# Recognition of a DUF2591 Domain-Containing Protein by a Helical Minibinder

The binder in this study covers a mostly nonpolar patch on its target, a DUF2591 domain-containing protein from Nitrosomonadaceae. The patch combines one face of a helix, the edge of a strand and a loop that carries acidic residues. The binder is a 64-residue minibinder that lays two helices, joined by a short loop, across this surface.

Target sequence: MKVSELKDELLDYWVAKASDIAEVHVVDSNCLVNGSRWKPSVDWAQGGPIIEREGINLSHSLEPGSEHCTAYMRSGRHRQKGLTPLIAAMRCYVDFKFGDAVTD

Starting binder sequence: SRYREFLERQARRLRRMLQQLEQVRQSGTPEAERAFQRYMRNALRQWAEWGEQILEEEEEEEEQ

This is the structural model for those sequences.
Amino acid sequence: MKVSELKDELLDYWVAKASDIAEVHVVDSNCLVNGSRWKPSVDWAQGGPIIEREGINLSHSLEPGSEHCTAYMRSGRHRQKGLTPLIAAMRCYVDFKFGDAVTD
Amino acid sequence: SRYREFLERQARRLRRMLQQLEQVRQSGTPEAERAFQRYMRNALRQWAEWGEQILEEEEEEEEQ
Repeated sequence: MKVSELKDELLDYWVAKASDIAEVHVVDSNCLVNGSRWKPSVDWAQGGPIIEREGINLSHSLEPGSEHCTAYMRSGRHRQKGLTPLIAAMRCYVDFKFGDAVTD
Repeated sequence: SRYREFLERQARRLRRMLQQLEQVRQSGTPEAERAFQRYMRNALRQWAEWGEQILEEEEEEEEQ
């Protein structure tokens, strides 16, 4: 699956894998880390520390009809897009750790 | 106009950002708050740049 297509609980799952979290699984469309909800792609309390720690940069395209965020590492690499800054940033993080595609 | 519509979209974004700021302050760590504040600062800068570009394009179209 392309990282650019990851969303919701599947994106959150791969963010946990990128962080070397061993106890992560998806139950009823929820990603759980050690039994607790894990949603860095929508929750700044969880995604913000990843952005800060990894130095992920964000930019915005605000053109009507094509508004989106782009995230990239300081090198300018691992560029990923998302409708929100957290989605873009979490895709960028997964891309950084695993490249632009992930496998089951 | 395109500029007015742009501003209305940014106003809705700003309201959402204020809600997110409250959530981060209540349940986040200092690191999460710093990351969110950096995001806010960069977003506001880019909003200004995009708004100015739209205004320039509208002025050019009116002159032609």

On the target, W44, A45, G48, P49 and E52 form the helical part of the site, S59, H60 and S61 the strand part, and L62, E63, P64 and E67 the loop. P85 sits at the margin. In the starting design, helix 1 of the binder reaches the loop through F6, R9 and R13, and touches W44 through V24. Helix 2 supplies the rest: A32 and A35 lie against the target's helix, F36 and Y39 meet W44, and A43, Q46, W47 and W50 run along H60 and the loop.

Structures and outcomes alike are computed, not measured, so whether any of these designs binds in reality is unknown. Each candidate is compared with the current lead, which at first is the starting design.

1. The first candidate carries the mutations A32V and W50N, both in helix 2 of the binder. Compared with the current lead, they produce looser predicted binding, and the lead stays. In the lead, A32 packs against target A45 and P49, while W50 covers S61, L62 and E63. The model finds no reliable placement for the candidate. Asparagine offers L62 a small polar group in place of a broad aromatic one, which may contribute, but the two mutations are not separated.

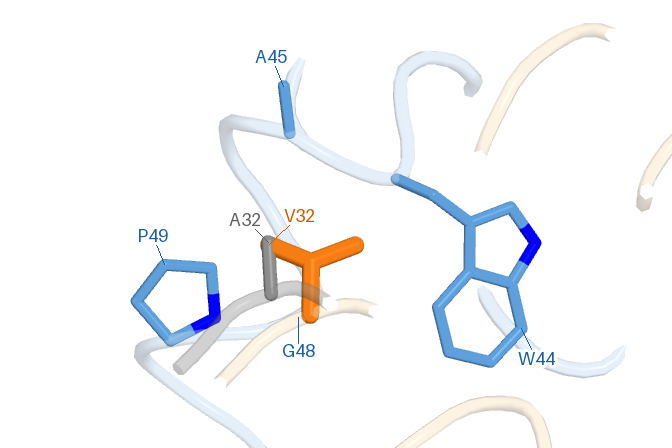
Binder mutation A32V near target W44, A45, G48 and P49, with the old side chain gray, the new one orange and the target's residues blue. The close-ups each come from a single predicted structure, whose polar contacts are dashed; only those that persist from model to model count as bonds in the text.

2. V24P in helix 1 is combined with R34Q in helix 2. After these mutations, the binder is predicted to show a loss in affinity relative to the current lead, which is kept. V24 rests on target W44, and R34 only grazes target E52. Neither contact can be read in the candidate, whose pose is uncertain. Proline fits poorly inside a helix, a likely but unproven source of the trouble.

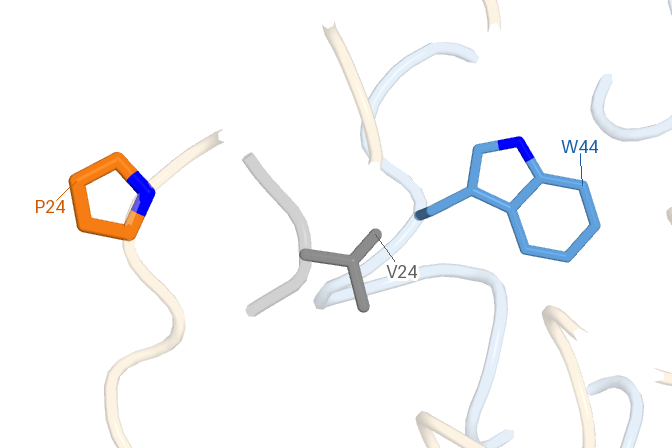
Binder mutation V24P near target W44, with the variant laid onto the earlier design's pose.

3. A32N and Q46M both fall in helix 2. The predicted affinity is flagged as down, and the current lead is retained. A32 sits against target A45 and P49; Q46 packs on S59 and H60, and its side chain hydrogen-bonds to the backbone of H60. The candidate yields no dependable pose in which to trace these contacts. Asparagine is larger and more polar than alanine beside two nonpolar residues, which may be part of the reason.

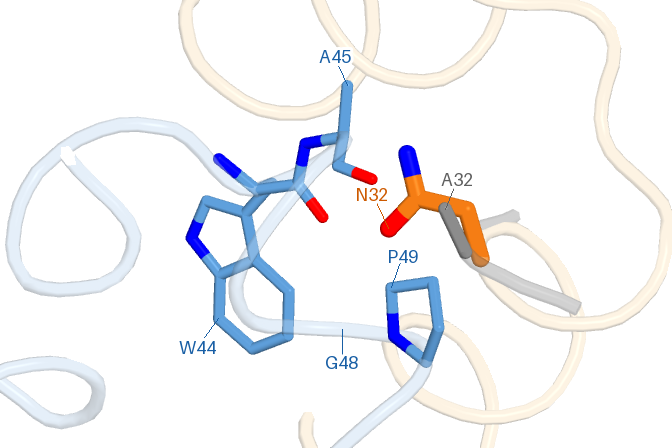
Binder mutation A32N near target W44, A45, G48 and P49.

4. Y39H is a single mutation in the middle of helix 2. Checked in silico, it looks like a wash, and the current lead is not replaced. Y39 packs on target W44, H60 and P85; H39 keeps W44 and P85 but gives up H60. Nearby, the side chain of binder N42 gains a hydrogen bond to the backbone of L58. Histidine is still aromatic, which probably helps it stand in for tyrosine.

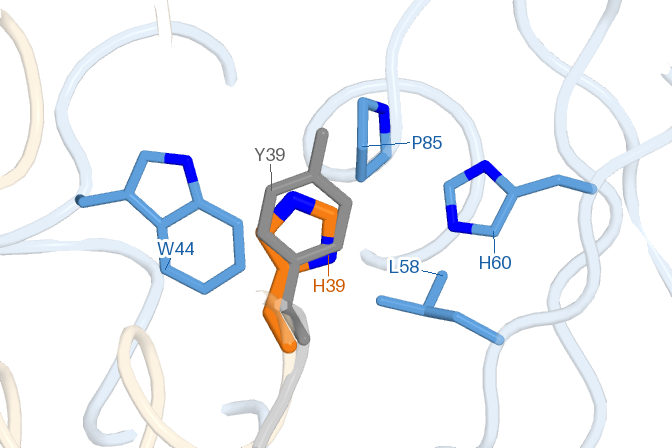
Binder mutation Y39H near target W44, L58, H60 and P85.

5. Q20E in helix 1 is paired with Q53R in helix 2. Compared with the current lead, the pair produces tighter predicted binding, and this candidate becomes the new lead. Residue 20 has only a marginal contact with target W44 before and after, and residue 53 has no steady contact in either state. Elsewhere Y39 gains L58, while A32 loses A45 and P49 and Q46 loses its hydrogen bond to H60. These contacts do not explain the improvement, and neither mutation can be credited alone.

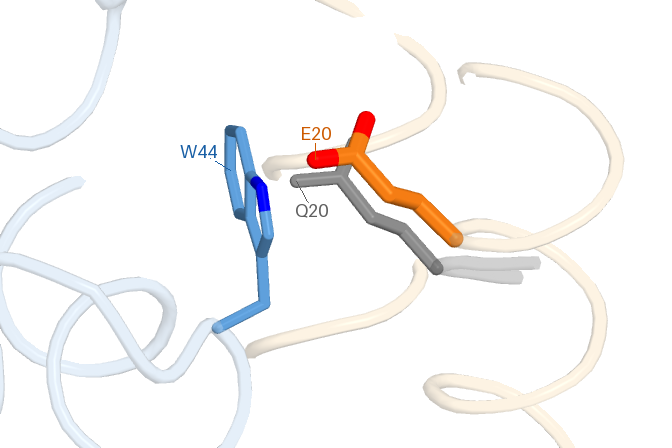
Binder mutation Q20E near target W44.

6. R13K in helix 1 is joined by F36Y in helix 2. After both, the binder is predicted to show a gain in affinity over the current lead, and it takes the lead's place. K13 preserves the salt bridge to target E67, as expected of another positively charged residue. Y36 still packs on W44, and binder E20 now hydrogen-bonds to W44. Both replacements conserve the main character of the original side chain, but the contacts do not show which one matters.

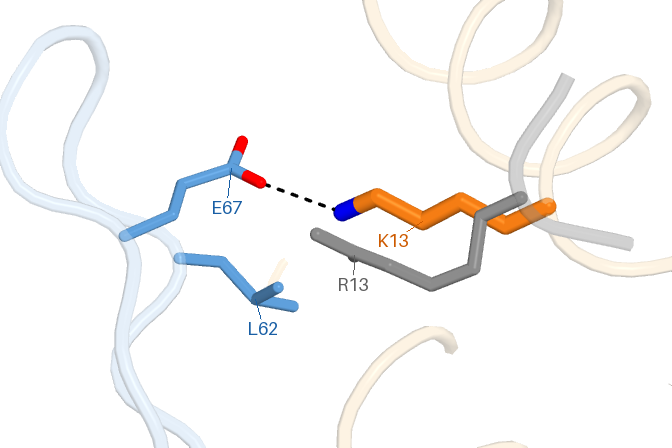
Binder mutation R13K near target L62 and E67.

7. V24L in helix 1 is tested with E31K in helix 2. The predicted affinity is flagged as down, so the current lead remains. L24 holds on to target W44 and adds A45, and K31 keeps the contacts of E31 with P49 and E52. The one recorded loss is the hydrogen bond between binder E20 and W44. The local contacts look sound, even favorable in charge at E52, so they leave the decline largely unexplained.

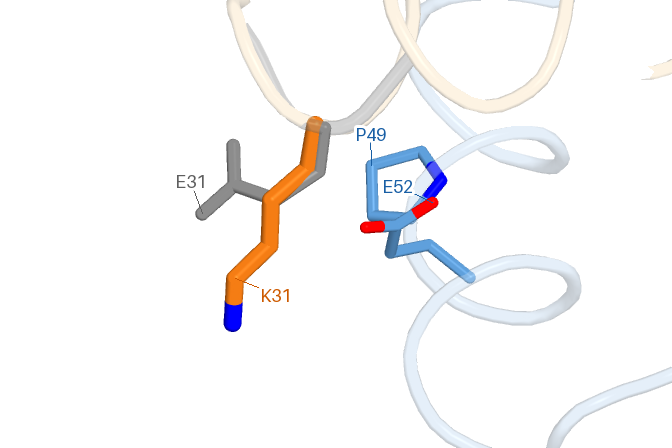
Binder mutation E31K near target P49 and E52.

8. A32L stands alone in helix 2. Checked in silico, it looks like a severe downgrade, and the current lead is kept. A32 packs on target P49; L32 instead meets W44, G48 and I51, and the whole pose shifts. K13, Q23 and S27 pick up new contacts, but F6 leaves L62 and E31 leaves both P49 and E52. The added bulk of leucine probably does not fit the original arrangement.

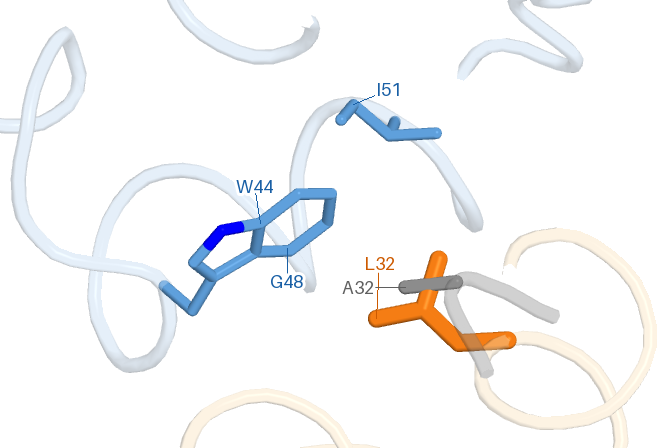
Binder mutation A32L near target W44, G48 and I51, with the old binder laid onto the new pose.

9. E31F and R38Q are neighbors in helix 2. Compared with the current lead, they produce much looser predicted binding, and the lead is unchanged. F31 still packs on target P49 and E52. R38, however, forms a salt bridge with E52, whereas Q38 has only slight contacts with I51, I56, N57 and L58. Y39 and A43 also lose H60. Removing a positive charge opposite E52 may account for some of the decline, though the mutations were made together.

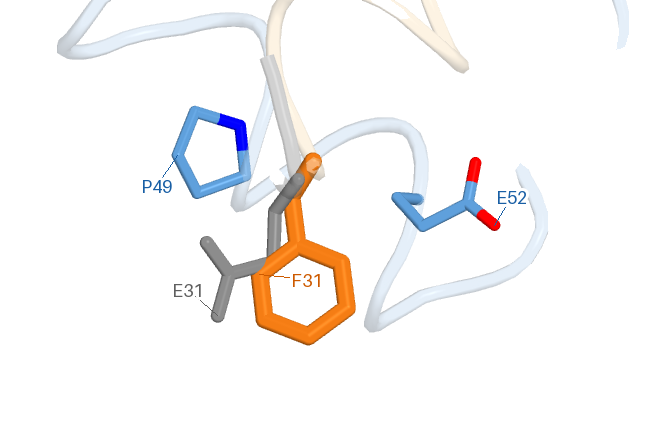
Binder mutation E31F near target P49 and E52.

10. S27D at the end of helix 1 is combined with Y39R in helix 2. After these mutations, the binder is predicted to show a large loss in affinity relative to the current lead, which stays. S27 lightly touches target A45, while Y39 packs on W44, L58, H60 and P85. The candidate has no trustworthy pose. Arginine replaces an aromatic ring with a charged chain in largely nonpolar surroundings, a plausible contributor, but S27D is not excluded.

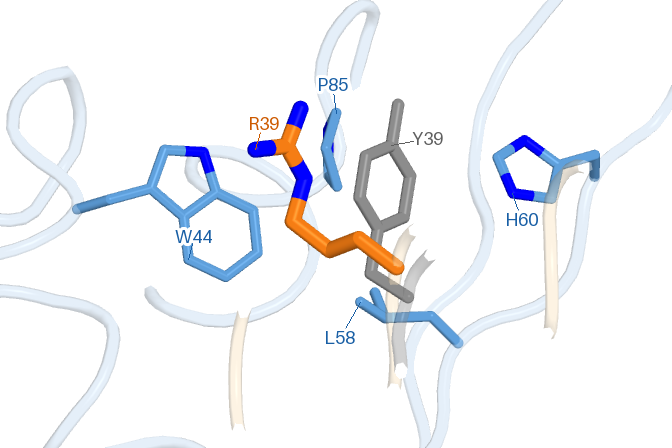
Binder mutation Y39R near target W44, L58, H60 and P85, with the variant laid onto the earlier design's pose.

11. A43S is a single mutation in helix 2. The predicted affinity is flagged as strongly up, and this candidate becomes the new lead. A43 only packs on target H60; S43 does so too, and its side chain adds a hydrogen bond to the backbone of H60. R9 and Q10 gain contacts with L62, while K13 trades its salt bridge with E67 for packing on H60. Serine's small polar group probably suits this spot because it adds a hydrogen bond with little extra bulk.

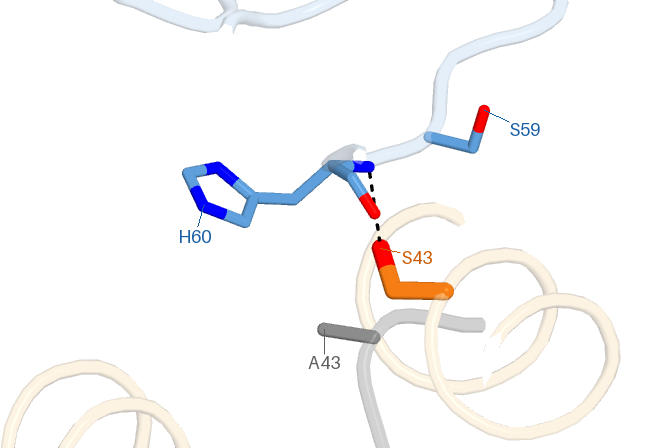
Binder mutation A43S near target S59 and H60.

12. W47F is made together with E52R, both in helix 2 of the binder. Checked in silico, the candidate looks like a downgrade, and the current lead holds. W47 packs on target H60 and L62 and hydrogen-bonds to the backbone of H60; F47 retains only L62. Binder residue 52 has no steady contact in either form. Phenylalanine is aromatic but has no polar group to replace the lost hydrogen bond, a likely factor.

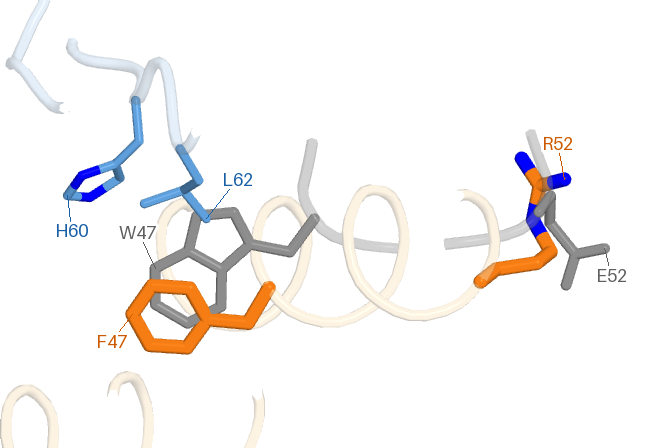
Binder mutations W47F and E52R near target H60 and L62.

13. N42L is another single mutation in helix 2. Compared with the current lead, it produces looser predicted binding, and the lead stays. The side chain of N42 hydrogen-bonds to the backbone of target L58; L42 packs on L58 instead. K13 regains its salt bridge with E67, but F6, R9 and Q10 all lose contacts with L62. Leucine's nonpolar side chain cannot make the hydrogen bond, which probably costs more than the new packing returns.

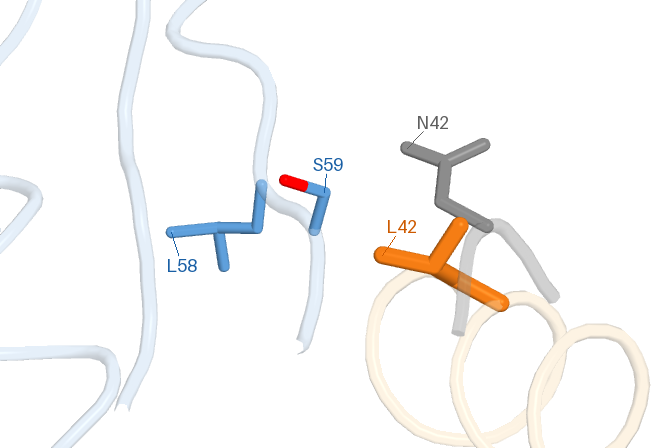
Binder mutation N42L near target L58 and S59.

14. E5A in helix 1 accompanies W50L near the end of helix 2. After both, the binder is predicted to show parity in affinity with the current lead, which is retained. Residue 5 has no steady contact before or after. W50 packs on target E63, and L50 packs on both L62 and E63. Salt bridges appear from R38 to E52 and from R53 to E63, while R34 and S43 lose packing. Leucine is probably nonpolar enough to serve beside L62.

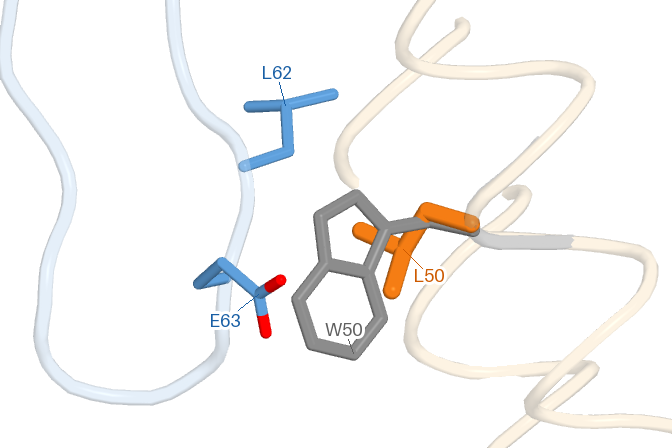
Binder mutation W50L near target L62 and E63.

15. S27T in helix 1 is paired with E61A far along helix 2. The predicted affinity is flagged as flat, and the current lead is not replaced. S27 merely brushes target A45, whereas T27 packs on it. Residue 61 has no steady contact in either form. Threonine is only slightly larger than serine and keeps its polar character, so a small effect is unsurprising.

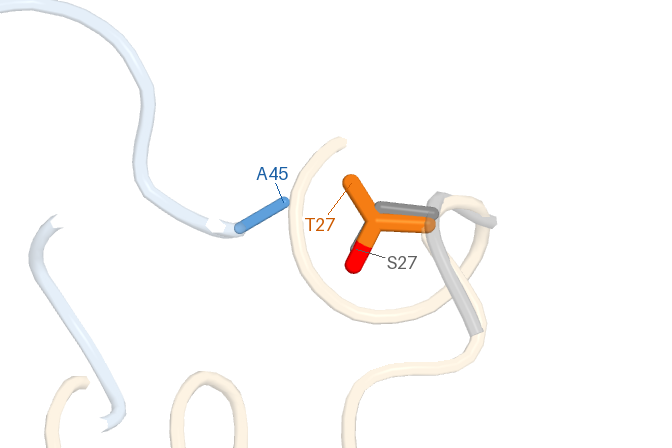
Binder mutation S27T near target A45.

16. R2K in helix 1 is tested with T29V in the loop between the helices. Checked in silico, the pair looks like a downgrade, and the current lead remains. Residue 2 makes no steady contact in either form. T29 packs on target A45 and P49; V29 keeps only A45. R9 and Q10 lose contacts with L62, and K13 leaves H60. Valine is close to threonine in size but lacks its polar group, which may matter, though no hydrogen bond is seen there.

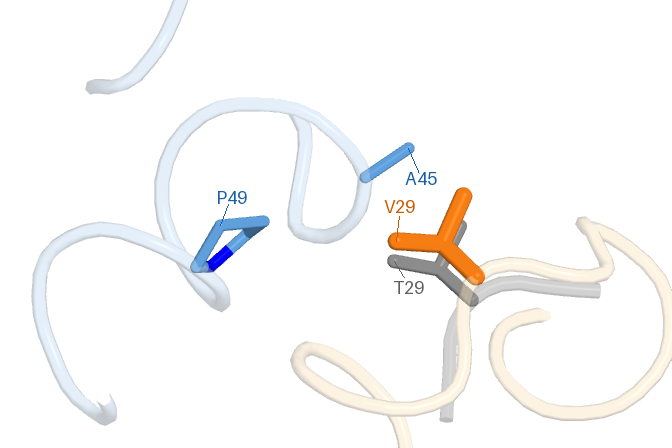
Binder mutation T29V near target A45 and P49.

17. A32K and Y36W lie one turn apart in helix 2. Compared with the current lead, they produce much looser predicted binding, and the lead is kept. Both A32 and Y36 pack on target W44. The candidate cannot be placed with confidence, so the fate of those contacts is unknown. A long, charged lysine is a poor replacement for a small alanine against W44, which may explain part of the loss; the share of Y36W is unresolved.

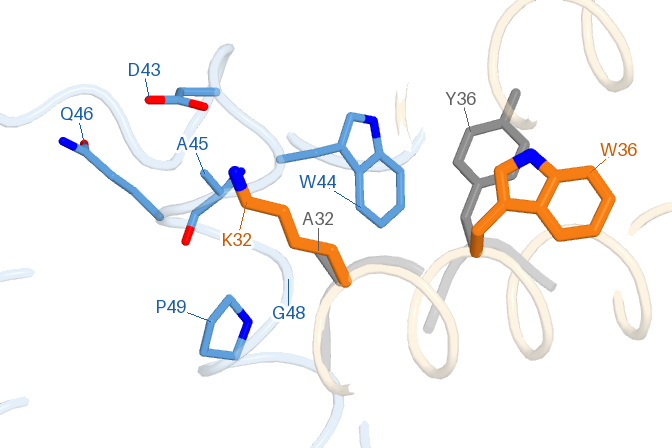
Binder mutations A32K and Y36W near target W44, A45, G48 and P49, with the variant laid onto the earlier design's pose.

18. W47F now appears without a partner. After it, the binder is predicted to show a loss in affinity relative to the current lead, which stays. F47 keeps target L62 but loses both its packing on H60 and the hydrogen bond to the backbone of H60. N42 gains S59 and W50 gains L62, without making up the difference. The likely reason is again the missing polar group, and this candidate shows that W47F is predicted to be harmful by itself.

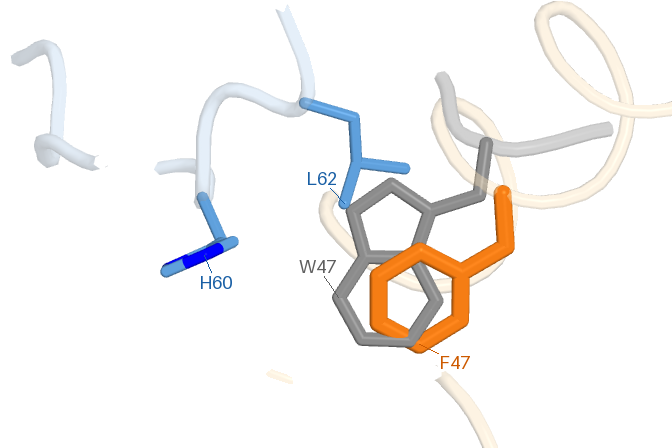
Binder mutation W47F near target H60 and L62.

19. Q10L in helix 1 is combined with E31G in helix 2. The predicted affinity is flagged as down, and the current lead is unchanged. Q10 packs on target L62, but L10 scarcely reaches it. E31 packs on P49 and E52, while G31 makes only faint contact with G48 and E52. F6 also loses L62. Glycine has no side chain with which to cover P49, a probable contributor, although Q10L may share the blame.

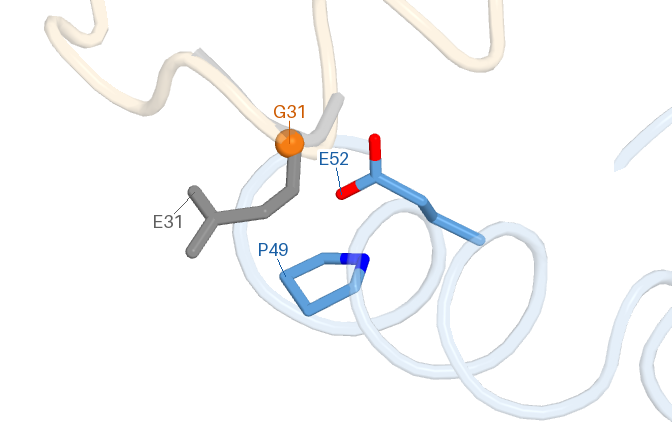
Binder mutation E31G near target P49 and E52.

The best design overall is the candidate from trial 11, which carries Q20E, Q53R, R13K, F36Y and A43S. It is predicted to bind far better than the starting design, and its modelled interface is confident.

Final binder sequence: SRYREFLERQARKLRRMLQELEQVRQSGTPEAERAYQRYMRNSLRQWAEWGERILEEEEEEEEQ

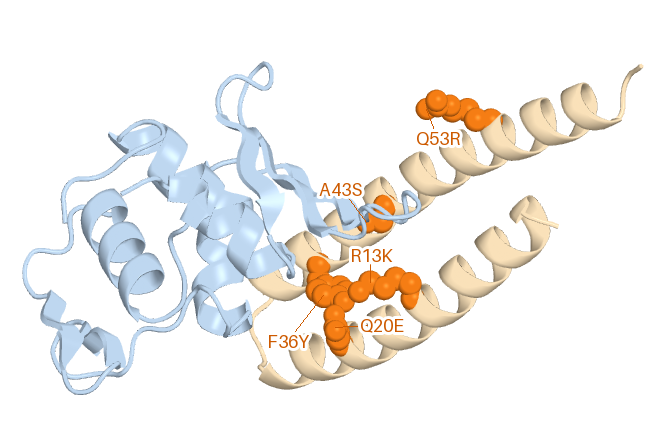
The whole final complex, with the target pale blue, the binder pale orange and the side chains that differ from the start shown as orange spheres.

For this target, the predictions favor a helix 2 that joins close nonpolar packing to a few well-placed hydrogen bonds. Around H60 and L58, the clearest lessons come from single mutations: serine at 43, asparagine at 42 and tryptophan at 47 each hydrogen-bond to target backbone, and replacing N42 with leucine or W47 with phenylalanine is predicted to weaken binding. Position 39 wants an aromatic side chain; histidine matches tyrosine, while arginine, tested with S27D, fares far worse.

Position 32 favors a small residue. Leucine alone is strongly disfavored there, and valine, asparagine and lysine all appear in weaker pairs. Position 50 accepts leucine in place of tryptophan, while asparagine appears only in a weaker pair. Around the target's helix, V24, T29 and E31 are best left alone for now, since every replacement tried was predicted to be worse, though always with a second mutation. S27 appears to tolerate threonine.

Positive side chains suit the acidic residues: R34 pairs with E52 in the final model, and K13 can pair with E67, although the best design does without that second bridge. The gains that came with Q20E and Q53R, and with R13K and F36Y, remain shared within each pair. What to avoid is bulk at position 32, charge at position 39, and nonpolar replacements that give up a hydrogen bond to the backbone of L58 or H60.